Nanobody substitutions against a PadR-family transcription regulator

The target is a transcription regulator containing a PadR N-terminal domain, and the binder is a 119-residue nanobody.

Target sequence: MSTSQMLKGILEGCLLAIISEGEIYGYEMSEKLAKYGFTMASEGSIYPLLIRMQKEGLITSVMKESPSGPKRKYYTLTEKGEEALDEFMDRWEAMQSSVERLLEGKGRKK

Starting nanobody: QVQLQESGGGLVQAGGSLRLSCAASGSTSSIAIMGWYRQAPGKEREFVAAIDTDGDAEYRDSVKGRFTISRDNAKNTVYLQMNSLKPEDTAVYYCAAATDSDVTNFSYWGQGTQVTVSS

Modelled complex:
């Protein structure tokens, strides 16, 4: 299993979390993901996923003026998106706990 | 099995325009998103634009306002209208398609078409 495959399972949840922090556009999402260490989550993964998330009603967007160029599409969570984020956080907490228990005692250098 | 064929690439002067086409054939009923990626020599492949079956589209910020993606569902064909071309747009342009099950995993790719923008 590649790191890229592991990321696909959580990328939507990560985007929900980033968008929940406030109105944001696609390039800013890519930058924030990189700051958290998701350097493999490129624009190529983010923009197609934003199309699906908006179609599923998890996020909404508006076009706003940009000081340095054409209008940009900014995203915010819908109520359904906030619920999806909560569900993701619950699933992640459970998965993290299970994986950490399984890996405990395997003796890894860090 | 899906096959993608690009056309419309070529040589154009800066400020000019090109229109790329990508026709999908084969088992096309599961395609949820089609899009365009590009790769310049020695660089990573980068996203350009994508469009779903309802016509909802997203663009790389650097091409927004200059490029327009469109789709003809009856022909299973997507188009990329590229205006105000810059030398930085020079690349091989690849058509790609993703299925309903994972829109971030483009499973089908074309052979690519060269776009060269001279200054």
């Amino acid at each position: 299993m590649s790191t890229s495959q592991m990321l696909k399972g959580i990328l939507e949840g990560c985007l929900l979390a980033i968008i929940s922090e406030g109105e944001i556009y696609g390039y800013e999402m890519s930058e924030k993901l990189a700051k958290y260490g998701f350097t493999m989550a490129s624009e190529g993964s983010i923009y197609p996923l934003l199309i699906r998330m908006q179609k599923e009603g998890l996020i909404t967007s508006v076009m706003k003026e940009s000081p340095s160029g054409p209008k940009r599409k900014y995203y915010t969570l819908t109520e359904k998106g906030e619920e999806a984020l909560d569900e993701f956080m619950d699933r992640w907490e459970a998965m993290q706990s299970s994986v950490e228990r399984l890996l405990e005692g395997k003796g890894r250098k860090k | 099995q899906v096959q993608l064929q690009e056309s419309g690439g070529g040589l154009v002067q800066a400020g000019g325009s090109l229109r790329l086409s990508c026709a999908a054939s084969g088992s096309t009923s599961s395609i949820a998103i089609m899009g365009w990626y590009r790769q310049a020599p020695g660089k990573e492949r980068e996203f350009v634009a994508a469009i779903d079956t309802d016509g909802d589209a997203e663009y790389r910020d650097s091409v927004k306002g200059r490029f327009t993606i469109s789709r003809d569902n009856a022909k299973n064909t997507v188009y990329l209208q590229m205006n105000s071309l810059k030398p930085e747009d020079t690349a091989v342009y690849y058509c790609a398609a993703a299925t309903d099950s994972d829109v971030t995993n483009f499973s089908y790719w074309g052979q690519g078409t060269q776009v060269t923008v001279s200054s």

The modelled site combines a helical face (including target Lys8, Tyr27, Tyr47, Pro48 and Ile51) with strands bearing Met63 and the basic run Lys71, Arg72 and Lys73. Numbering is sequential along each chain, not an antibody scheme. All structures and outcomes come from comparing computed models, not from measurement. Each round modifies the parent sequence, meaning the best design so far.

1. Carrying Asp52Leu/Glu58Phe/Ser101Gln/Asn105Gln, the complex is predicted to be less stable than with the starting nanobody. Two CDR2 acids become hydrophobic, while the CDR3 positions stay polar. Neither design can be placed reliably on the target, so contacts cannot explain the difference.

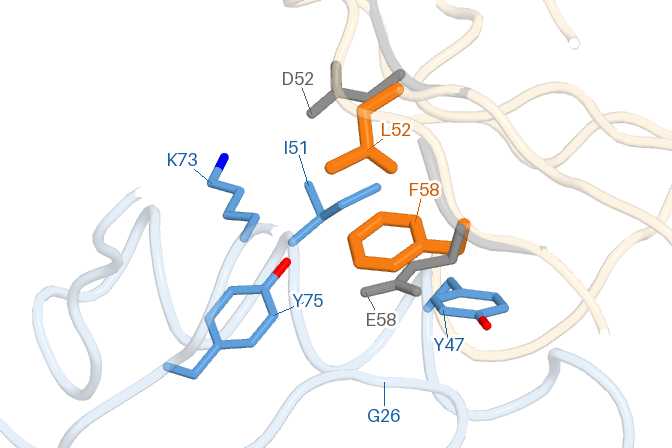
Glu58Phe and Asp52Leu near target Tyr47, Ile51 and Lys73, with the old binder overlaid on the new pose (old side chains gray, new orange, target blue). Here and below, any dashes link polar atoms that lie close in one sampled model; the description keeps to bonds found in a majority of the models.

2. Taken together, Ala50Pro/Ala57Gly/Glu58Arg/Tyr59Arg are predicted to disfavor binding. Extra arginines may suit a basic site poorly, and proline and glycine could disturb CDR2, but the docking remains too uncertain to tell.

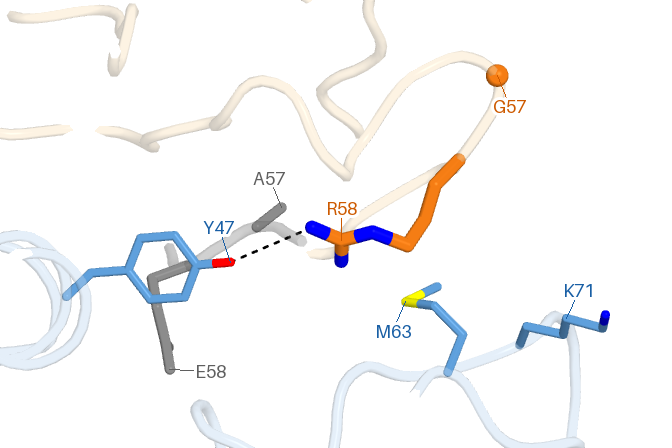
Glu58Arg and Ala57Gly near target Tyr47, Met63 and Lys71, with the old binder overlaid on the new pose.

3. With Asp54Pro/Tyr59Arg, the nanobody is expected to bind more weakly than the parent sequence. CDR2 again becomes more positive, though there is no dependable pose to link that to the result.

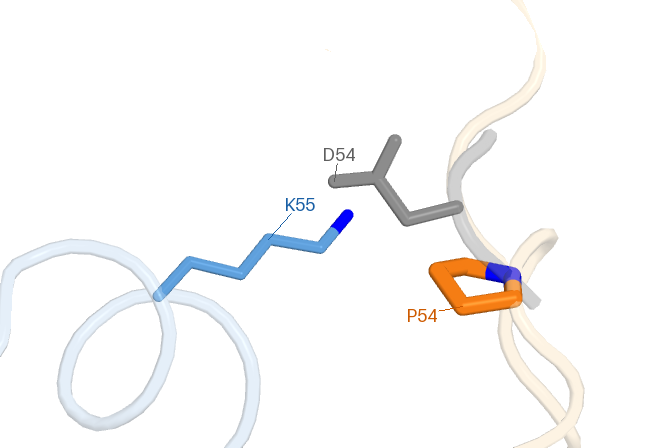
Asp54Pro shown with target Lys55.

4. The Ala32Leu/Glu58Asp variant is a far stronger predicted binder and becomes the parent sequence. A defined pose emerges, with Leu32 in CDR1 against target Ile51. Binder Asp58 forms a salt bridge with target Arg72 and hydrogen-bonds to Tyr47 and the Tyr27 backbone. The shorter acid plausibly fits this polar niche while leucine adds hydrophobic contact, but their contributions cannot be separated.

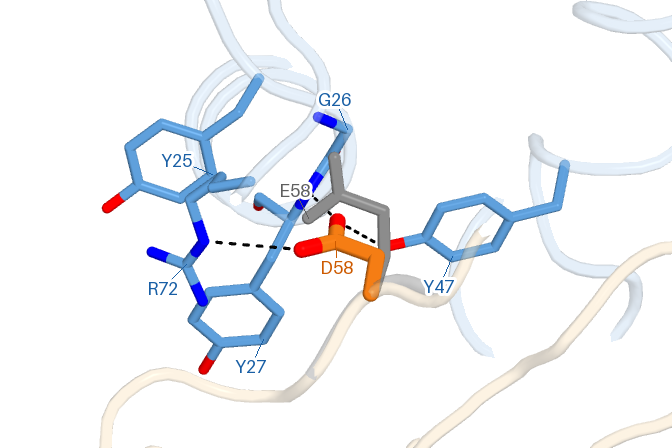
Glu58Asp among target Tyr27, Tyr47 and Arg72, with the old binder overlaid on the new pose.

5. Carrying Asp56Leu/Thr104Tyr/Phe106Ser, the modelled complex is much less stable. In the parent sequence, Asp56 pairs with target Lys73, Phe106 rests on target Gly44 and Pro48, and Thr104 only grazes the helices. The variant has no reliable placement, perhaps because it gives up both a charge pair and an aromatic contact.

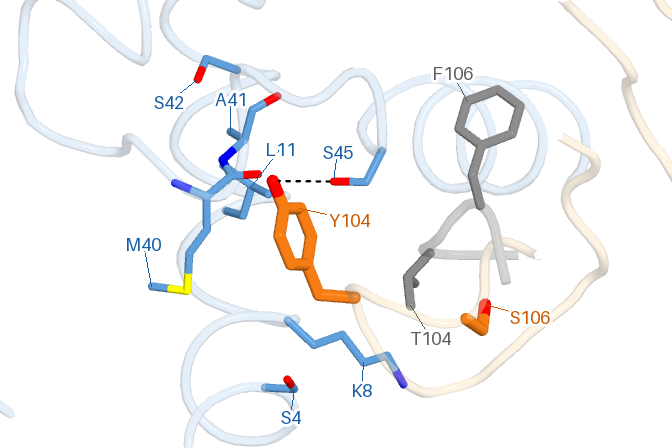
Thr104Tyr and Phe106Ser with target Ser4, Lys8, Leu11 and Ser45.

6. As a set, Asp52Glu/Ala57Phe/Tyr59Trp/Asp100Glu are predicted to favor binding, and all are carried forward. Binder Glu52 keeps the salt bridge to target Lys73 and now reaches Ile51. Where Ala57 only brushed target Lys71, Phe57 lies against Met63 and Lys71 and makes a backbone hydrogen bond with Lys73. Trp59 retains the contacts with target Pro70 and Arg72 and adds a hydrogen bond to the Lys71 backbone. Glu100 has no steady partner, so the gain probably comes from CDR2 fitting the strands better, although framework contacts also rearrange.

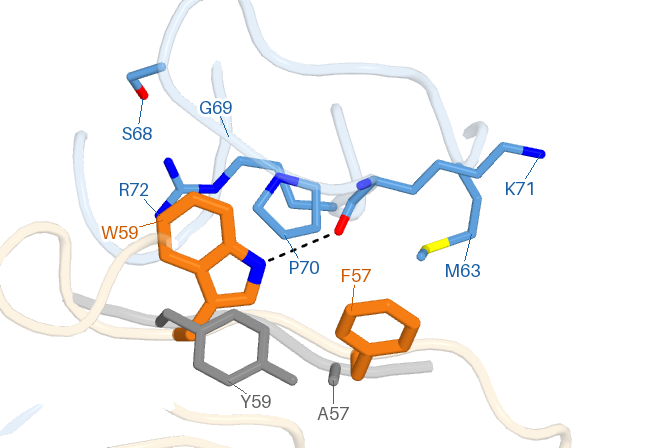
Tyr59Trp and Ala57Phe with target Met63, Pro70, Lys71 and Arg72.

7. With Asp56Glu/Phe57Gly/Phe106Ile, computed binding is far weaker than for the parent sequence, and the pose becomes uncertain. Glycine removes the ring that covered target Met63 and Lys71 and may loosen the backbone pairing. Altering the binder's acid beside Lys73 and its ring over Pro48 could also contribute.

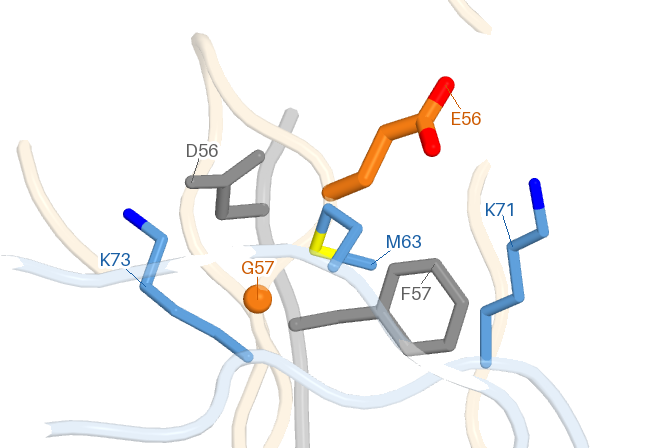
Phe57Gly and Asp56Glu with target Met63, Lys71 and Lys73.

8. The Ala98Gly/Thr104Leu/Asn105Arg variant is a stronger predicted binder and becomes the parent sequence. In CDR3, Thr104 touched target Arg52, whereas Leu104 lies against Leu7 and Lys8, whose nonpolar carbons suit leucine. Gly98 eases away from target Pro48, and Arg105 stays peripheral. Binder Glu100 also gains a salt bridge to target Lys55, and Val103 meets Lys8, suggesting that the whole loop settles differently.

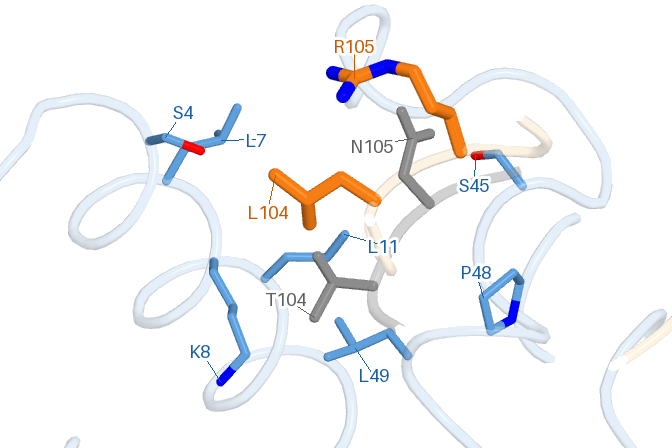
Thr104Leu and Asn105Arg with target Leu7, Lys8, Ser45 and Pro48.

9. Carrying Phe57Asp/Asp58Leu/Trp59Tyr, the complex is predicted to be far less stable. The pose shifts, and binder positions 57 and 59 lose their hold on the target strands. Leu58 touches target Ile51 but cannot reproduce aspartate's hydrogen bonds or its salt bridge to Arg72. This CDR2 stretch likely helps set the binding orientation.

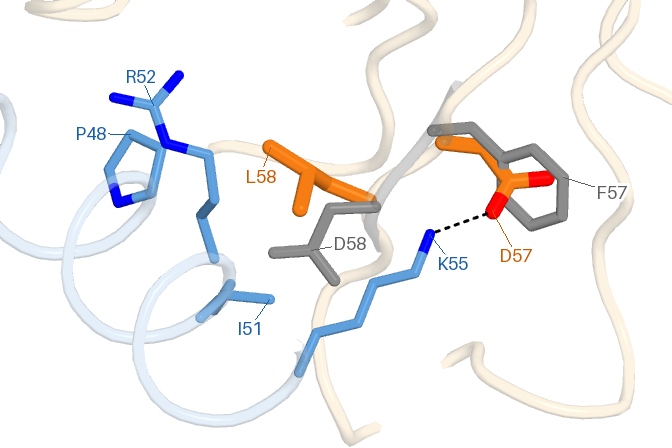
Asp58Leu and Phe57Asp with target Pro48, Ile51, Arg52 and Lys55, with the old binder overlaid on the new pose.

10. Together, Glu52Arg/Asp56Glu/Leu104Ile/Phe106Leu strongly disfavor modelled binding. No trustworthy pose remains. Binder Glu52 and Asp56 both paired with target Lys73, so repulsion from Arg52 is a reasonable suspect, though the other substitutions may share the blame.

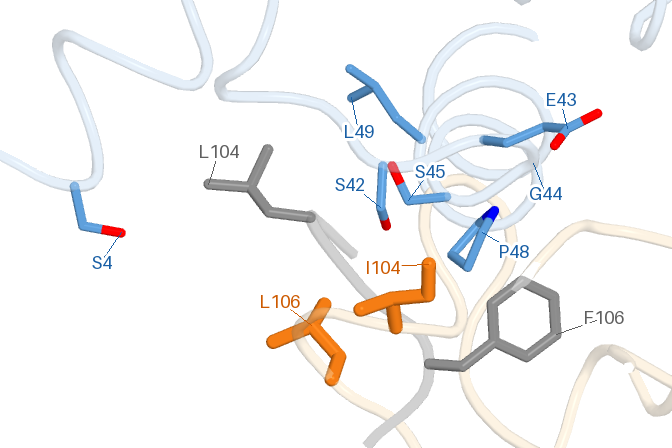
Leu104Ile and Phe106Leu near target Ser4, Ser45 and Pro48, with the variant overlaid on the earlier pose.

11. With Glu52Gln/Asp56Ile/Trp59Asp, the nanobody is expected to bind far more weakly. Gln52 and Ile56 still touch the target, but neither can form a salt bridge with its Lys73. Binder Asp59 gains one with target Arg72 while losing tryptophan's packing, and Phe57 loses its strand contacts. The new charge pair apparently cannot offset those losses.

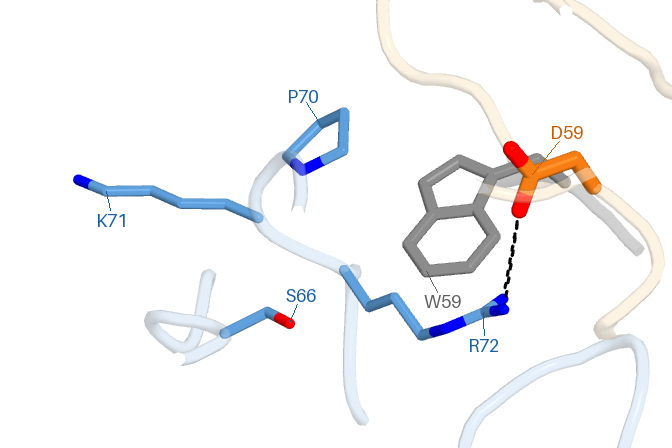
Trp59Asp with target Ser66, Pro70, Lys71 and Arg72.

12. The Glu52Ile/Asp58Leu variant is a much weaker predicted binder than the parent sequence. Hydrophobic side chains replace the acids that paired with target Lys73 and Arg72, and the docking becomes unreliable. This part of the target seems to need polar partners.

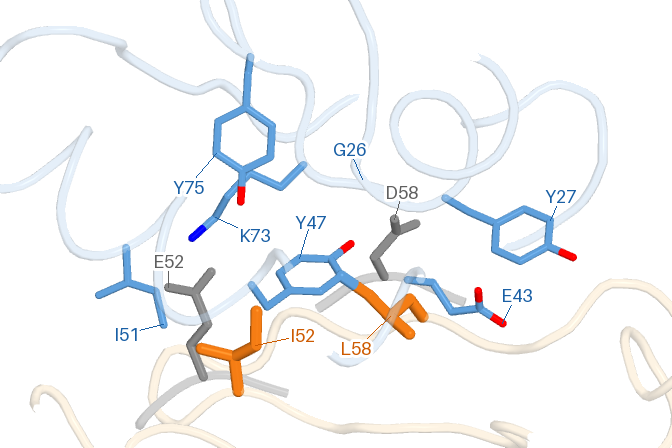
Asp58Leu and Glu52Ile with target Tyr27, Tyr47, Ile51 and Lys73.

13. Carrying Ile33Tyr/Val103Tyr, the modelled complex is far less stable. In CDR1, Tyr33 keeps target Ile51 but trades Tyr47 for Pro48. Binder Val103 sat among target Lys8, Pro48, Leu49 and Arg52, whereas Tyr103 touches only Leu49 and loses the backbone hydrogen bond to it. Contacts with target Lys73 and Lys55 also suffer, suggesting that the rings are too bulky for close seating.

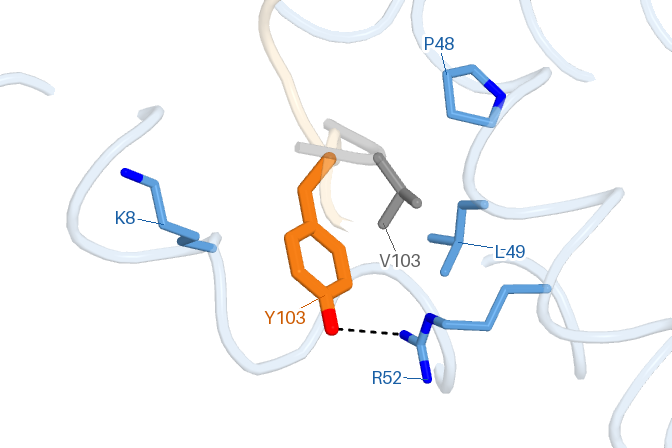
Val103Tyr with target Lys8, Pro48, Leu49 and Arg52.

14. As a pair, Phe57Tyr/Phe106Leu are predicted to disfavor binding. Tyr57 still covers target Met63 and Lys71, and Leu106 still meets Ser45 and Pro48. The backbone hydrogen bond from binder position 57 to target Lys73 disappears, which may explain the decline, as might leucine's smaller surface.

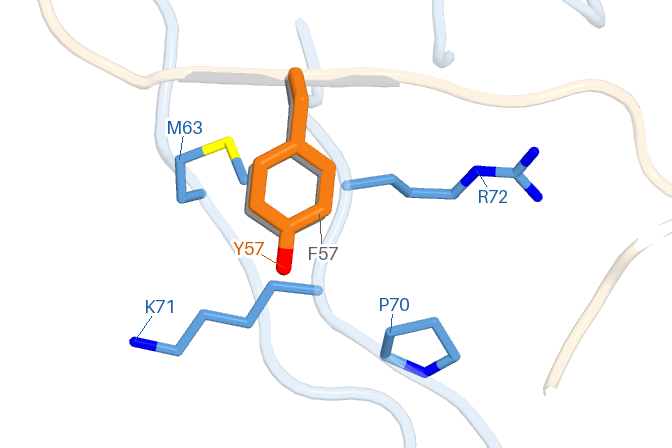
Phe57Tyr with target Met63, Pro70, Lys71 and Arg72.

15. With Asp58Glu/Leu104Ile, computed binding is weaker than for the parent sequence. Ile104 keeps target Leu7 and Lys8 and adds Ser4. Glu58 hydrogen-bonds to target Tyr75, but gives up the Arg72 salt bridge and the hydrogen bonds to Gly26, Tyr27 and Tyr47. Read alongside round 4, this suggests that length matters as well as charge at position 58.

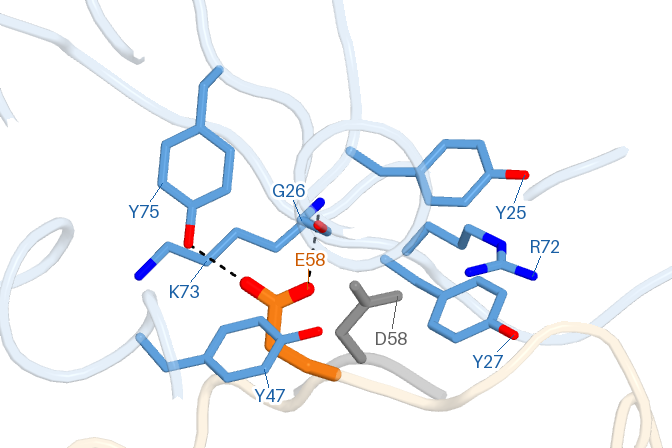
Asp58Glu with target Tyr27, Tyr47, Arg72 and Tyr75.

16. The Leu32Lys/Glu52Asp/Asp58Glu/Arg105Lys variant is a far weaker predicted binder. It cannot be docked with confidence. Lys32 puts a charge where leucine met target Ile51, and both acids change reach, which may disrupt their pairing with target Lys73 and Arg72.

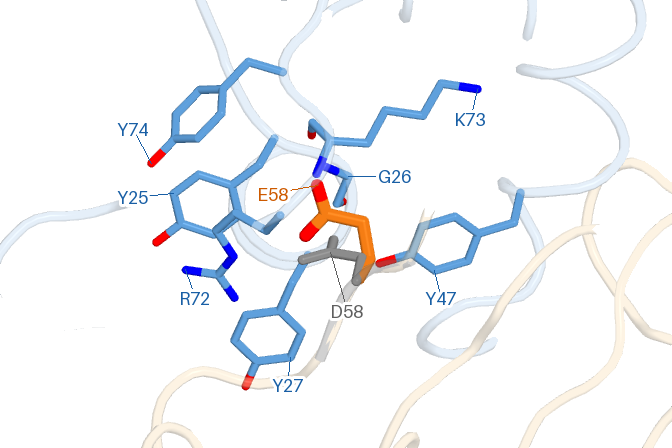
Asp58Glu near target Tyr27, Tyr47 and Arg72, with the variant overlaid on the earlier pose.

The best design overall comes from round 8 and is predicted to bind far better than the start, with a confidently modelled interface. It carries Ala32Leu/Asp52Glu/Ala57Phe/Glu58Asp/Tyr59Trp/Ala98Gly/Asp100Glu/Thr104Leu/Asn105Arg.

Final sequence: QVQLQESGGGLVQAGGSLRLSCAASGSTSSILIMGWYRQAPGKEREFVAAIETDGDFDWRDSVKGRFTISRDNAKNTVYLQMNSLKPEDTAVYYCAAGTESDVLRFSYWGQGTQVTVSS

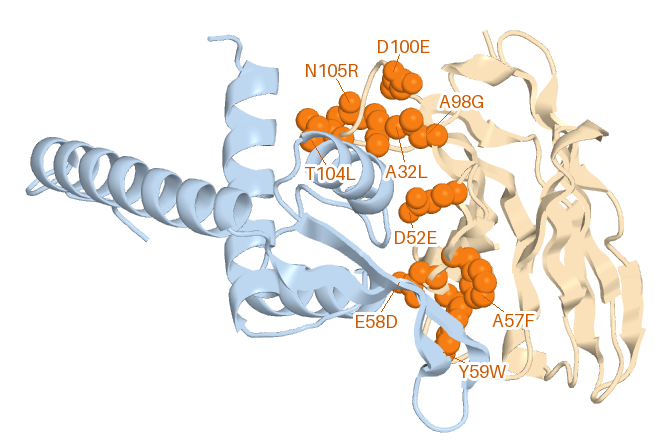
The whole final complex, with the target pale blue, the binder pale orange and side chains that differ from the start as orange spheres.

Against this target, the predictions favor an acidic, aromatic CDR2. Binder Glu52 and Asp56 pair with target Lys73, the short Asp58 links Arg72 to nearby hydrogen-bonding groups, and Phe57 and Trp59 lie along the strands. The framework adds support through Tyr37, Phe47, Arg60 and Asp61, around target Tyr27 and Glu43.

On the helical face, they favor aliphatic side chains at binder positions 32, 33, 103 and 104, with Phe106 over target Pro48 and Glu100 near Lys55. Variants fare worse when they remove the CDR2 acids, lengthen Asp58, replace Phe57 or Phe106, or put tyrosines at 33 and 103. Because every round combines substitutions, each single-position preference remains an inference.